# Refining a helical minibinder against an acyl carrier protein

The surface this binder covers is one helix of an acyl carrier protein from Bacteroidota, along with the loops at either end. It is a largely acidic face, with hydrophobic side chains exposed among the carboxylates.

Target sequence: MENFKKTFDKLLIDTLGISQEDIKFDVHFTNDLGADSLDLVELTIEFEKVFKITIPDKDVEQLQTIGDVESYLKKQVELCLKY

Starting design, a 69-residue minibinder: SRKKRPHPVTFEEAEAMLRFLLETGMPMVRRFAPLLRAEAEKYAKSPEAAEIFQRIMDLAEKLQDILNQ

Structure prediction before any mutation:
């Protein structure tokens, strides 16, 4: 994965059907973008597949905004690269 | 890829696909298939049932594509 931000933004656009200008750090998936439970499951599947990670259900509950997920994934990808 | 179907997806069709995927044993499939089945059961009597089953089938196909990689 050579460009994390590009890959991350593409997943959001493709999965949620939003545009690039909708992607802002404080945007809430449910409250601002109208994502439902199935959208969130699909996003989780895509992030785990593309970034080769597992996101525990307890962590998913804390990830409410685009910024939350972006920060979480950056940390998880960084940890995998170190080991 | 998305595939148009001649008839709305039924609960039984979605459930059968999820059961098939569970039998393959991949951890990702085992994690998500029960969640998808619970959503199907939750909305089985709702006006949105057919839409929900279609979305579940699309996700199951995505999980199947992962198995083929």

The target helix presents hydrophobic L38, V41 and I45, alongside S37, D39, E42, T44, E46, E48 and K49. Target residues D36, I55 and D57 lie at the edges of the site. The binder meets this surface with its second and third helices.

All structures and changes in binding described here come from computation, not from experiment. Each variant is built on the best design so far and compared with it, and its mutations carry forward only if it takes that design's place.

## 1. K62→I

With K62→I in the binder's third helix, predicted binding is reduced. The lysine packs against the target's E42 and E46 and forms salt bridges with both. Isoleucine can pair with neither carboxylate, which probably explains the loss, although the variant has no reliable pose in which to check.

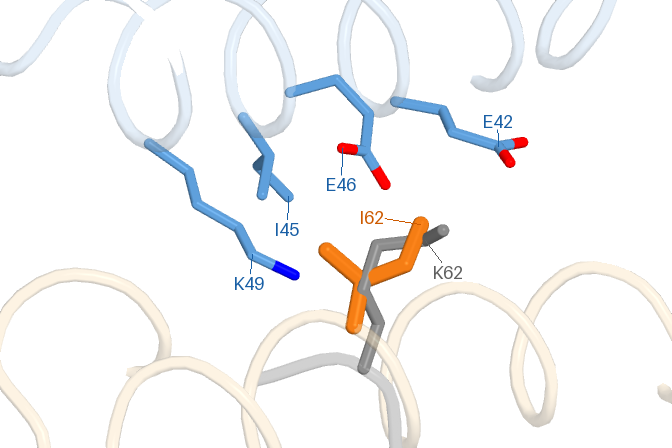
Binder mutation K62→I near target E42, I45, E46 and K49, with the old side chain gray, the new one orange and target residues blue. Here and below, any dashes link polar atoms that lie close in one sampled model; the text counts only contacts that most of the models share.

## 2. L63→Y

L63→Y, one position along, leaves predicted binding essentially unchanged. Leucine rests on the target's I45. Tyrosine keeps that contact, extends over E42 and E46, and hydrogen-bonds to E46. Extra contacts need not bring a net gain, perhaps because covering acidic groups costs them some of their water. The leucine stays.

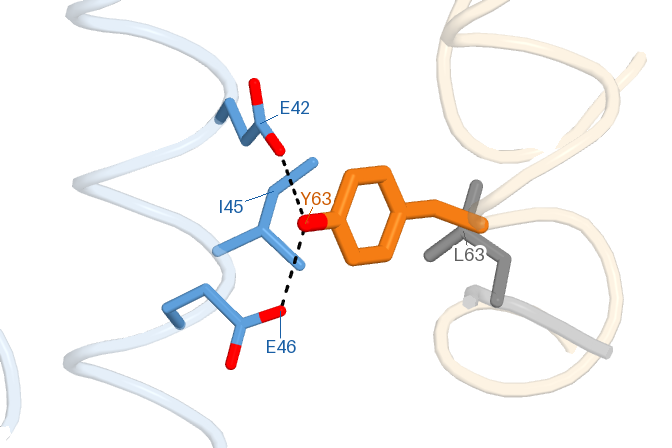
Binder mutation L63→Y beside target E42, I45 and E46.

## 3. L36→Y

The variant carrying L36→Y, in the second helix, scores far below the starting design. This leucine only grazes the target's L38 and V41, yet with tyrosine no dependable complex emerges. So light a contact does not explain the drop, though a bulky ring might crowd the interface or the binder's own helices.

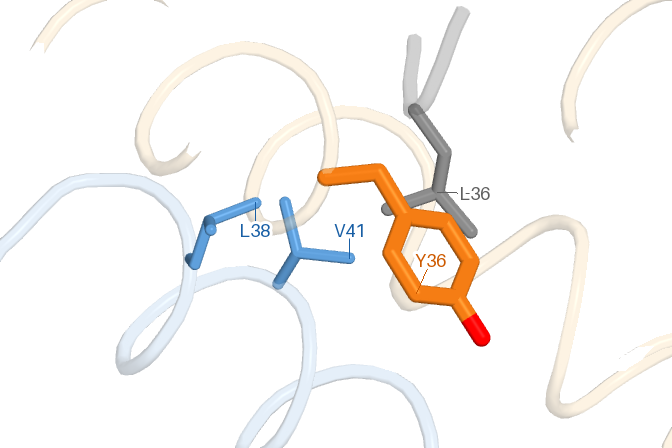
Binder mutation L36→Y, laid onto the earlier pose, with target L38 and V41.

## 4. R55→Y

R55→Y, in the third helix, is predicted to diminish binding sharply. The arginine does two jobs, forming salt bridges with the target's D36 and D39 while packing against L38. Tyrosine offers a surface for packing but no positive charge for the aspartates, a likely reason why this variant cannot be placed with confidence.

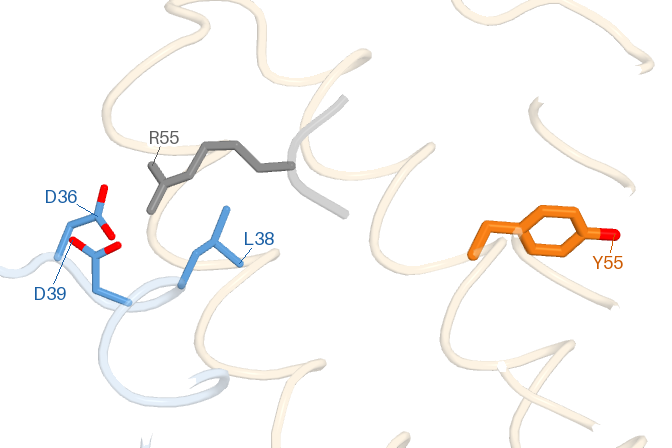
Binder mutation R55→Y, laid onto the earlier pose, with target D36, L38 and D39.

## 5. R55→K

With R55→K, predicted binding is again greatly reduced, and the pose is uncertain. Lysine preserves the charge, so charge alone appears insufficient. Arginine reaches farther, and its flat guanidinium group donates hydrogen bonds over a wider span, which may be what it takes to engage the target's D36 and D39 together.

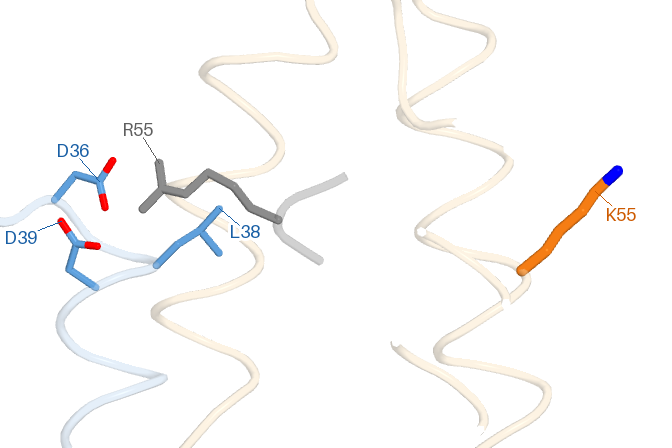
Binder mutation R55→K, laid onto the earlier pose, with target D36, L38 and D39.

## 6. K62→Y

K62→Y scores about level with the starting design. The salt bridges to the target's E42 and E46 disappear, but tyrosine packs on I45 and E46 and hydrogen-bonds to E46 and K49. Set beside the isoleucine result, this suggests that a long side chain with a polar tip can serve here, charged or not. The lysine is retained.

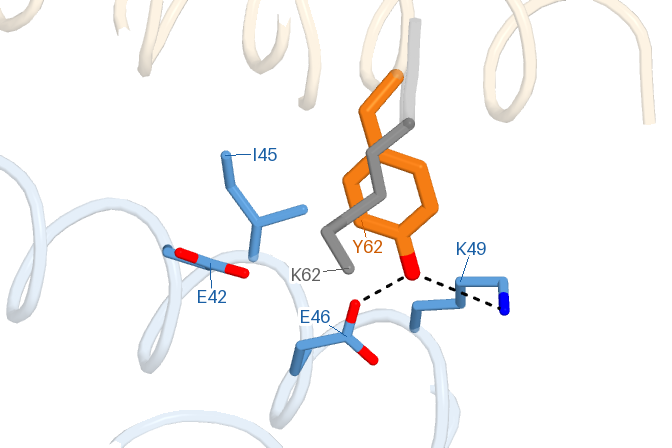
Binder mutation K62→Y among target E42, I45, E46 and K49.

## 7. I56→V and K62→R

When I56→V and K62→R are made together in the third helix, the modelled interface deteriorates severely, leaving no trustworthy pose. Valine shortens a side chain that rests on the target's L38, while arginine changes the shape of the charged group facing E42 and E46. Both look conservative, and their effects cannot be separated.

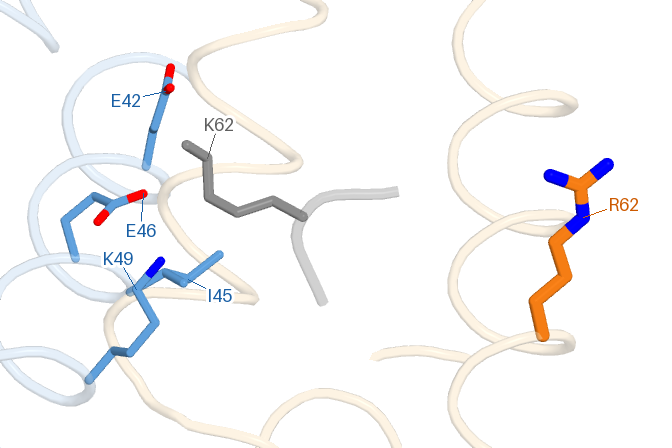
Binder mutation K62→R, laid onto the earlier pose, with target E42, I45, E46 and K49.

## 8. L35→K

L35→K, in the second helix, is predicted to boost binding. The leucine has no consistent contact with the target, whereas lysine lays its hydrocarbon stem on V41 and forms a salt bridge with D57. The binder's R31 gives up its own bridge to D57 but keeps the one to target E48. Each acid now has a separate partner, a plausible source of the gain. This variant becomes the best design so far.

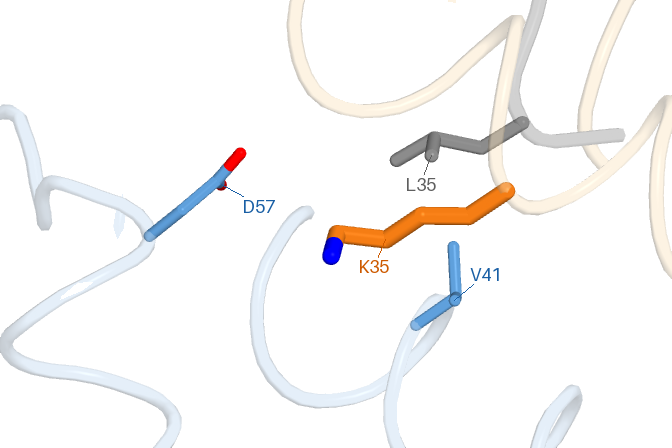
Binder mutation L35→K with target V41 and D57.

## 9. L36→A and L63→M

Adding L36→A and L63→M gives a variant that scores far below the best design so far. Methionine packs on the target's I45 as leucine did, and alanine still brushes L38 but no longer V41. Elsewhere, binder F32 loses target T44, binder R31 regains its bridge to D57, and binder E39 meets target S37. These small shifts do not account for so large a drop, and neither mutation can be singled out.

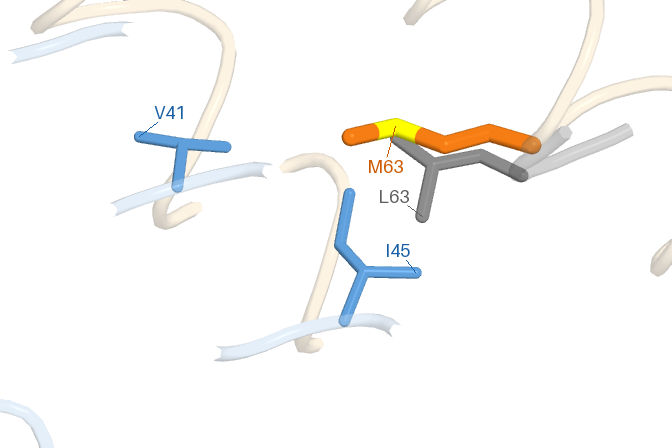
Binder mutation L63→M with target V41 and I45.

## 10. R31→M and L63→A

R31→M paired with L63→A greatly reduces predicted binding, and no convincing pose remains. The arginine forms a salt bridge with the target's E48, hydrogen-bonds to the backbone of I55 and packs against D57. Methionine can supply neither polar interaction, and alanine offers little to cover target I45. Either loss could be responsible.

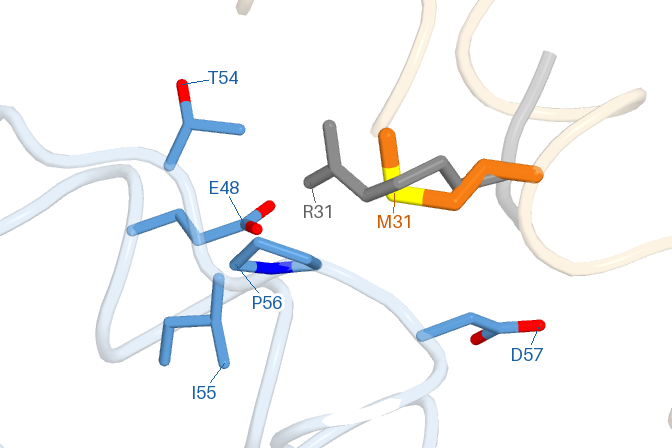
Binder mutation R31→M with target E48, T54, I55, P56 and D57.

## 11. M28→S and L59→M

The modelled interface deteriorates with M28→S in the second helix and L59→M in the third. M28 packs on the target's I45 and E48, and serine makes no lasting contact in its place. Methionine at 59 keeps the leucine's contacts with target L38 and E42 and adds I45. Lost packing at 28 or a more flexible side chain at 59 could each contribute.

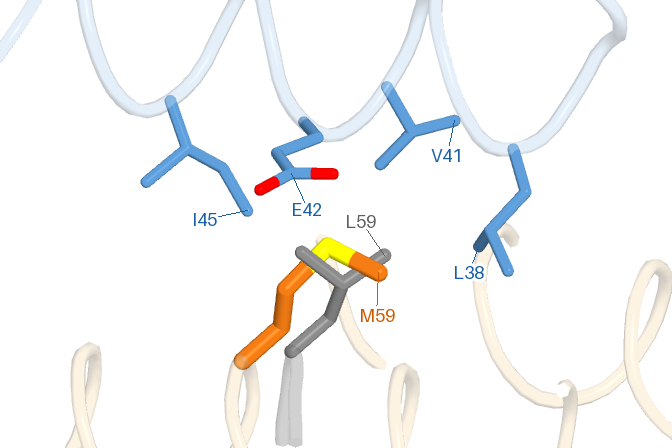
Binder mutation L59→M with target L38, V41, E42 and I45.

## 12. L36→M and R55→K

Combining L36→M with R55→K is predicted to diminish binding steeply, and the model finds no secure placement. The variant alters the light contact with the target's L38 and V41 and removes the arginine that bridges D36 and D39. R55→K alone was already very costly in the starting design, so little can be learned about methionine at 36.

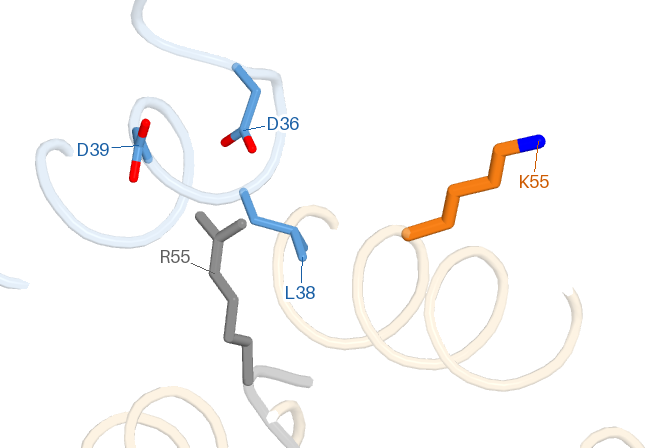
Binder mutation R55→K, laid onto the earlier pose, with target D36, L38 and D39.

## 13. K35→V

After K35→V, predicted binding is much reduced. Valine still packs on the target's V41 but cannot form a salt bridge with D57, and the binder's R31 resumes that pairing without making up the loss. Since both leucine and valine fare worse than lysine, the value of this position seems to lie in reaching D57 with a positive charge.

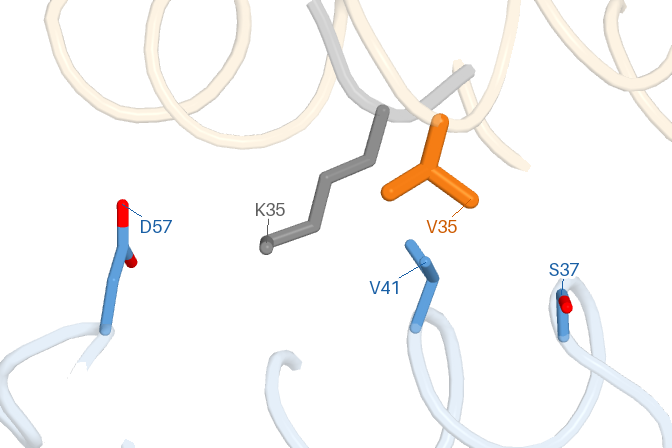
Binder mutation K35→V with target S37, V41 and D57.

## 14. F32→N

F32→N, in the second helix, scores below the best design so far. The phenyl ring spreads across the target's V41, T44, I45 and E48, while the smaller, polar asparagine reaches only V41 and I45. Neighbouring binder residue R31 also loses its hydrogen bond to the backbone of target I55. The ring probably both covers a hydrophobic patch and helps hold its neighbour in position.

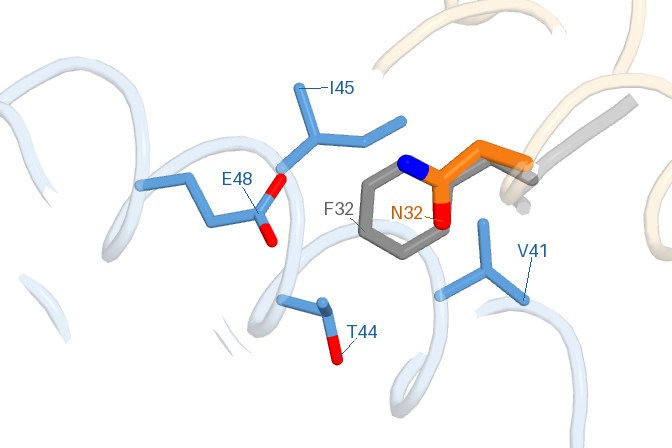
Binder mutation F32→N with target V41, T44, I45 and E48.

## 15. L59→I

With L59→I, the modelled interface improves. Isoleucine packs on the same target residues as leucine, L38 and E42, and the binder's E39 gains a hydrogen bond to target S37. Moving the side chain's branch closer to the backbone may let the helices settle slightly differently, though the contacts cannot establish this. I59 joins K35 in the best design so far.

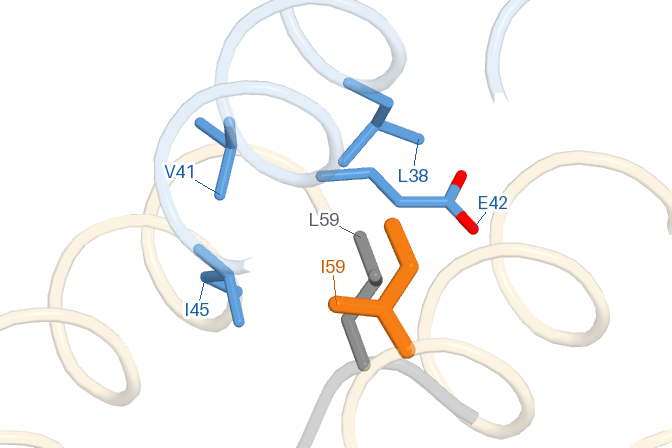
Binder mutation L59→I with target L38, V41, E42 and I45.

## 16. F32→D and R55→K

F32→D together with R55→K scores far below that design and yields no credible pose. Aspartate replaces the ring lying on the target's T44, I45 and E48, bringing a negative charge to an already acidic face. Lysine again replaces the arginine at target D36 and D39. Both changes look unfavorable, but R55→K could explain the result by itself.

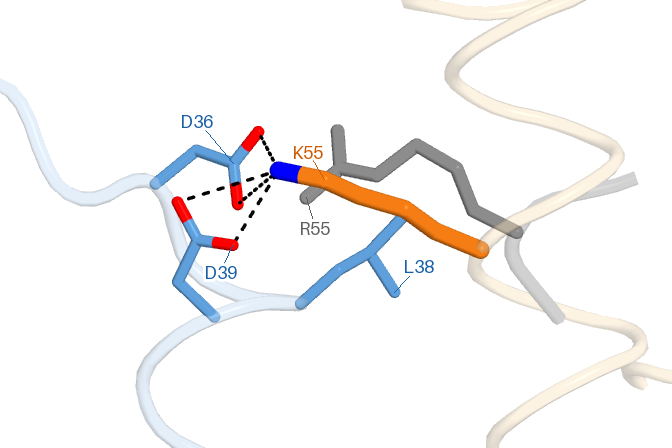
Binder mutation R55→K with target D36, L38 and D39.

## 17. R55→G

R55→G is predicted to diminish binding drastically, with the binder's position left unresolved. Glycine has no side chain to pair with the target's D36 and D39 or to cover L38, and it tends to destabilize helices. Taken with tyrosine and lysine, this points to a specific need for arginine.

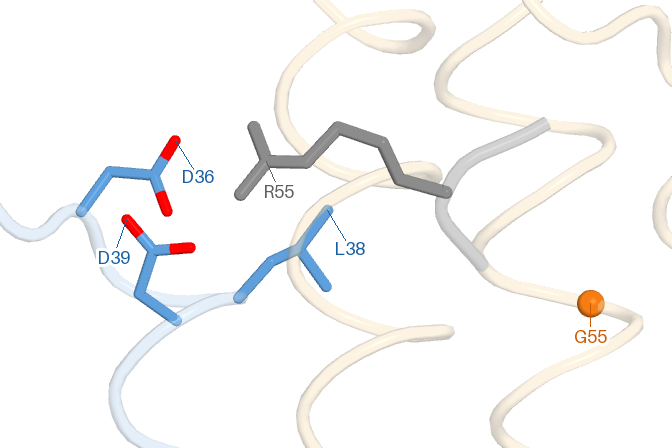
Binder mutation R55→G, laid onto the earlier pose, with target D36, L38 and D39.

## 18. I59→N

On making I59→N, the modelled interface deteriorates badly and no well-defined complex is found. Isoleucine packs against the target's L38 and E42. Asparagine is only a little smaller, but its amide needs hydrogen-bond partners that L38's side chain cannot provide. This position appears to require a hydrophobic residue.

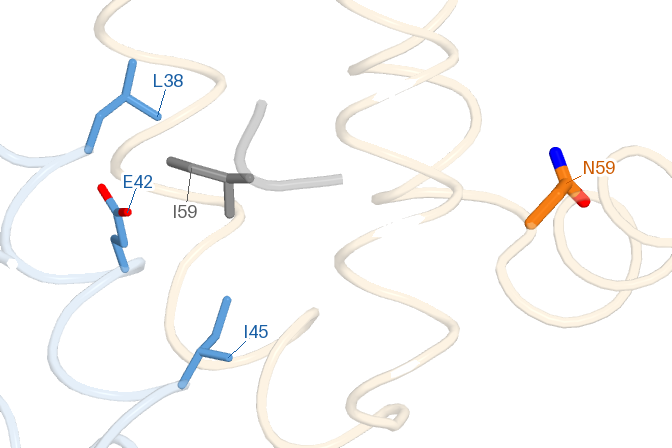
Binder mutation I59→N, laid onto the earlier pose, with target L38, E42 and I45.

## 19. A14→V and L67→A

With A14→V in the first helix and L67→A near the end of the third, predicted binding is improved. Neither position makes steady contact with the target, before or after. Elsewhere, binder K62 gains packing on target E46, binder M28 loses target I45, and the hydrogen bond from binder E39 to target S37 disappears. These contacts do not explain the gain, which may come from altered packing within the binder. Both mutations are kept, and neither can be credited alone.

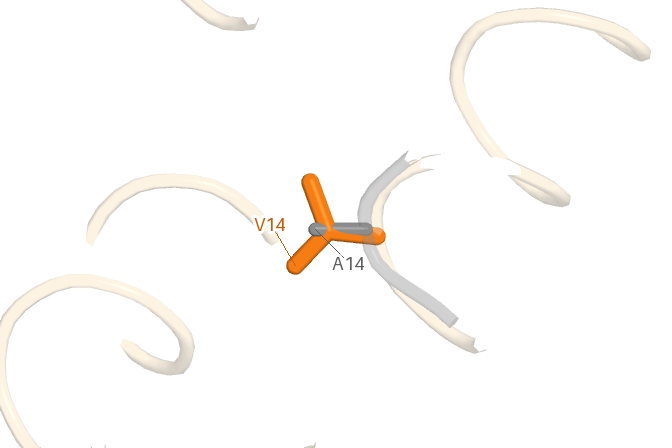
Binder mutation A14→V, with no target residue close enough to be drawn.

## What the target wants from a binder

The best design overall carries A14→V, L35→K, L59→I and L67→A. Its predicted binding is much improved over the starting design, and its interface is modelled with confidence.

Final design: SRKKRPHPVTFEEVEAMLRFLLETGMPMVRRFAPKLRAEAEKYAKSPEAAEIFQRIMDIAEKLQDIANQ

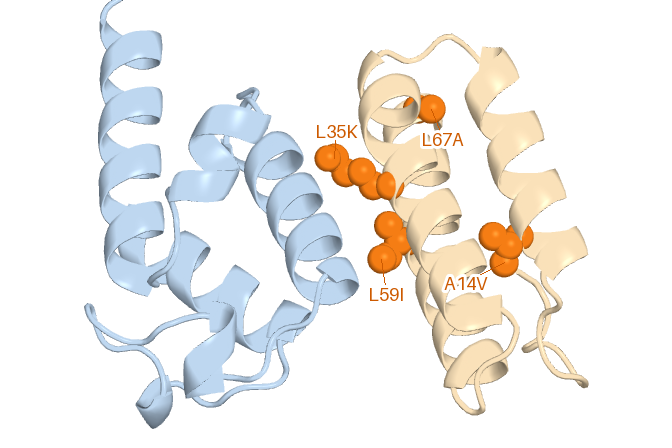
The whole final complex, with the target pale blue, the binder pale orange and the side chains that differ from the start as orange spheres.

The predictions favor a hydrophobic centre edged with positive charges. In the centre, binder I52, I56 and I59 gather around target L38, and position 59 does best with isoleucine among the residues tried. Binder F32 lays a broad ring across target V41, T44, I45 and E48. Binder L63 adds cover on target I45, where tyrosine is also tolerated, and binder I66 rests on target K49.

At the edges, the predictions favor arginine at binder position 55 for target D36 and D39, and lysine at 35 for target D57. Binder R31 pairs with target E48 and the backbone of I55, although it is never mutated alone. Position 62 suits a long side chain with a polar tip that reaches target E46, either lysine or tyrosine.

The changes to avoid, on these predictions, are replacing binder R55 even with lysine, putting small polar residues at 32 or 59, and putting short hydrophobic ones at 35 or 62. Binder L36 is also best left alone, since every variant that alters it scores far lower, although only tyrosine is tried in isolation.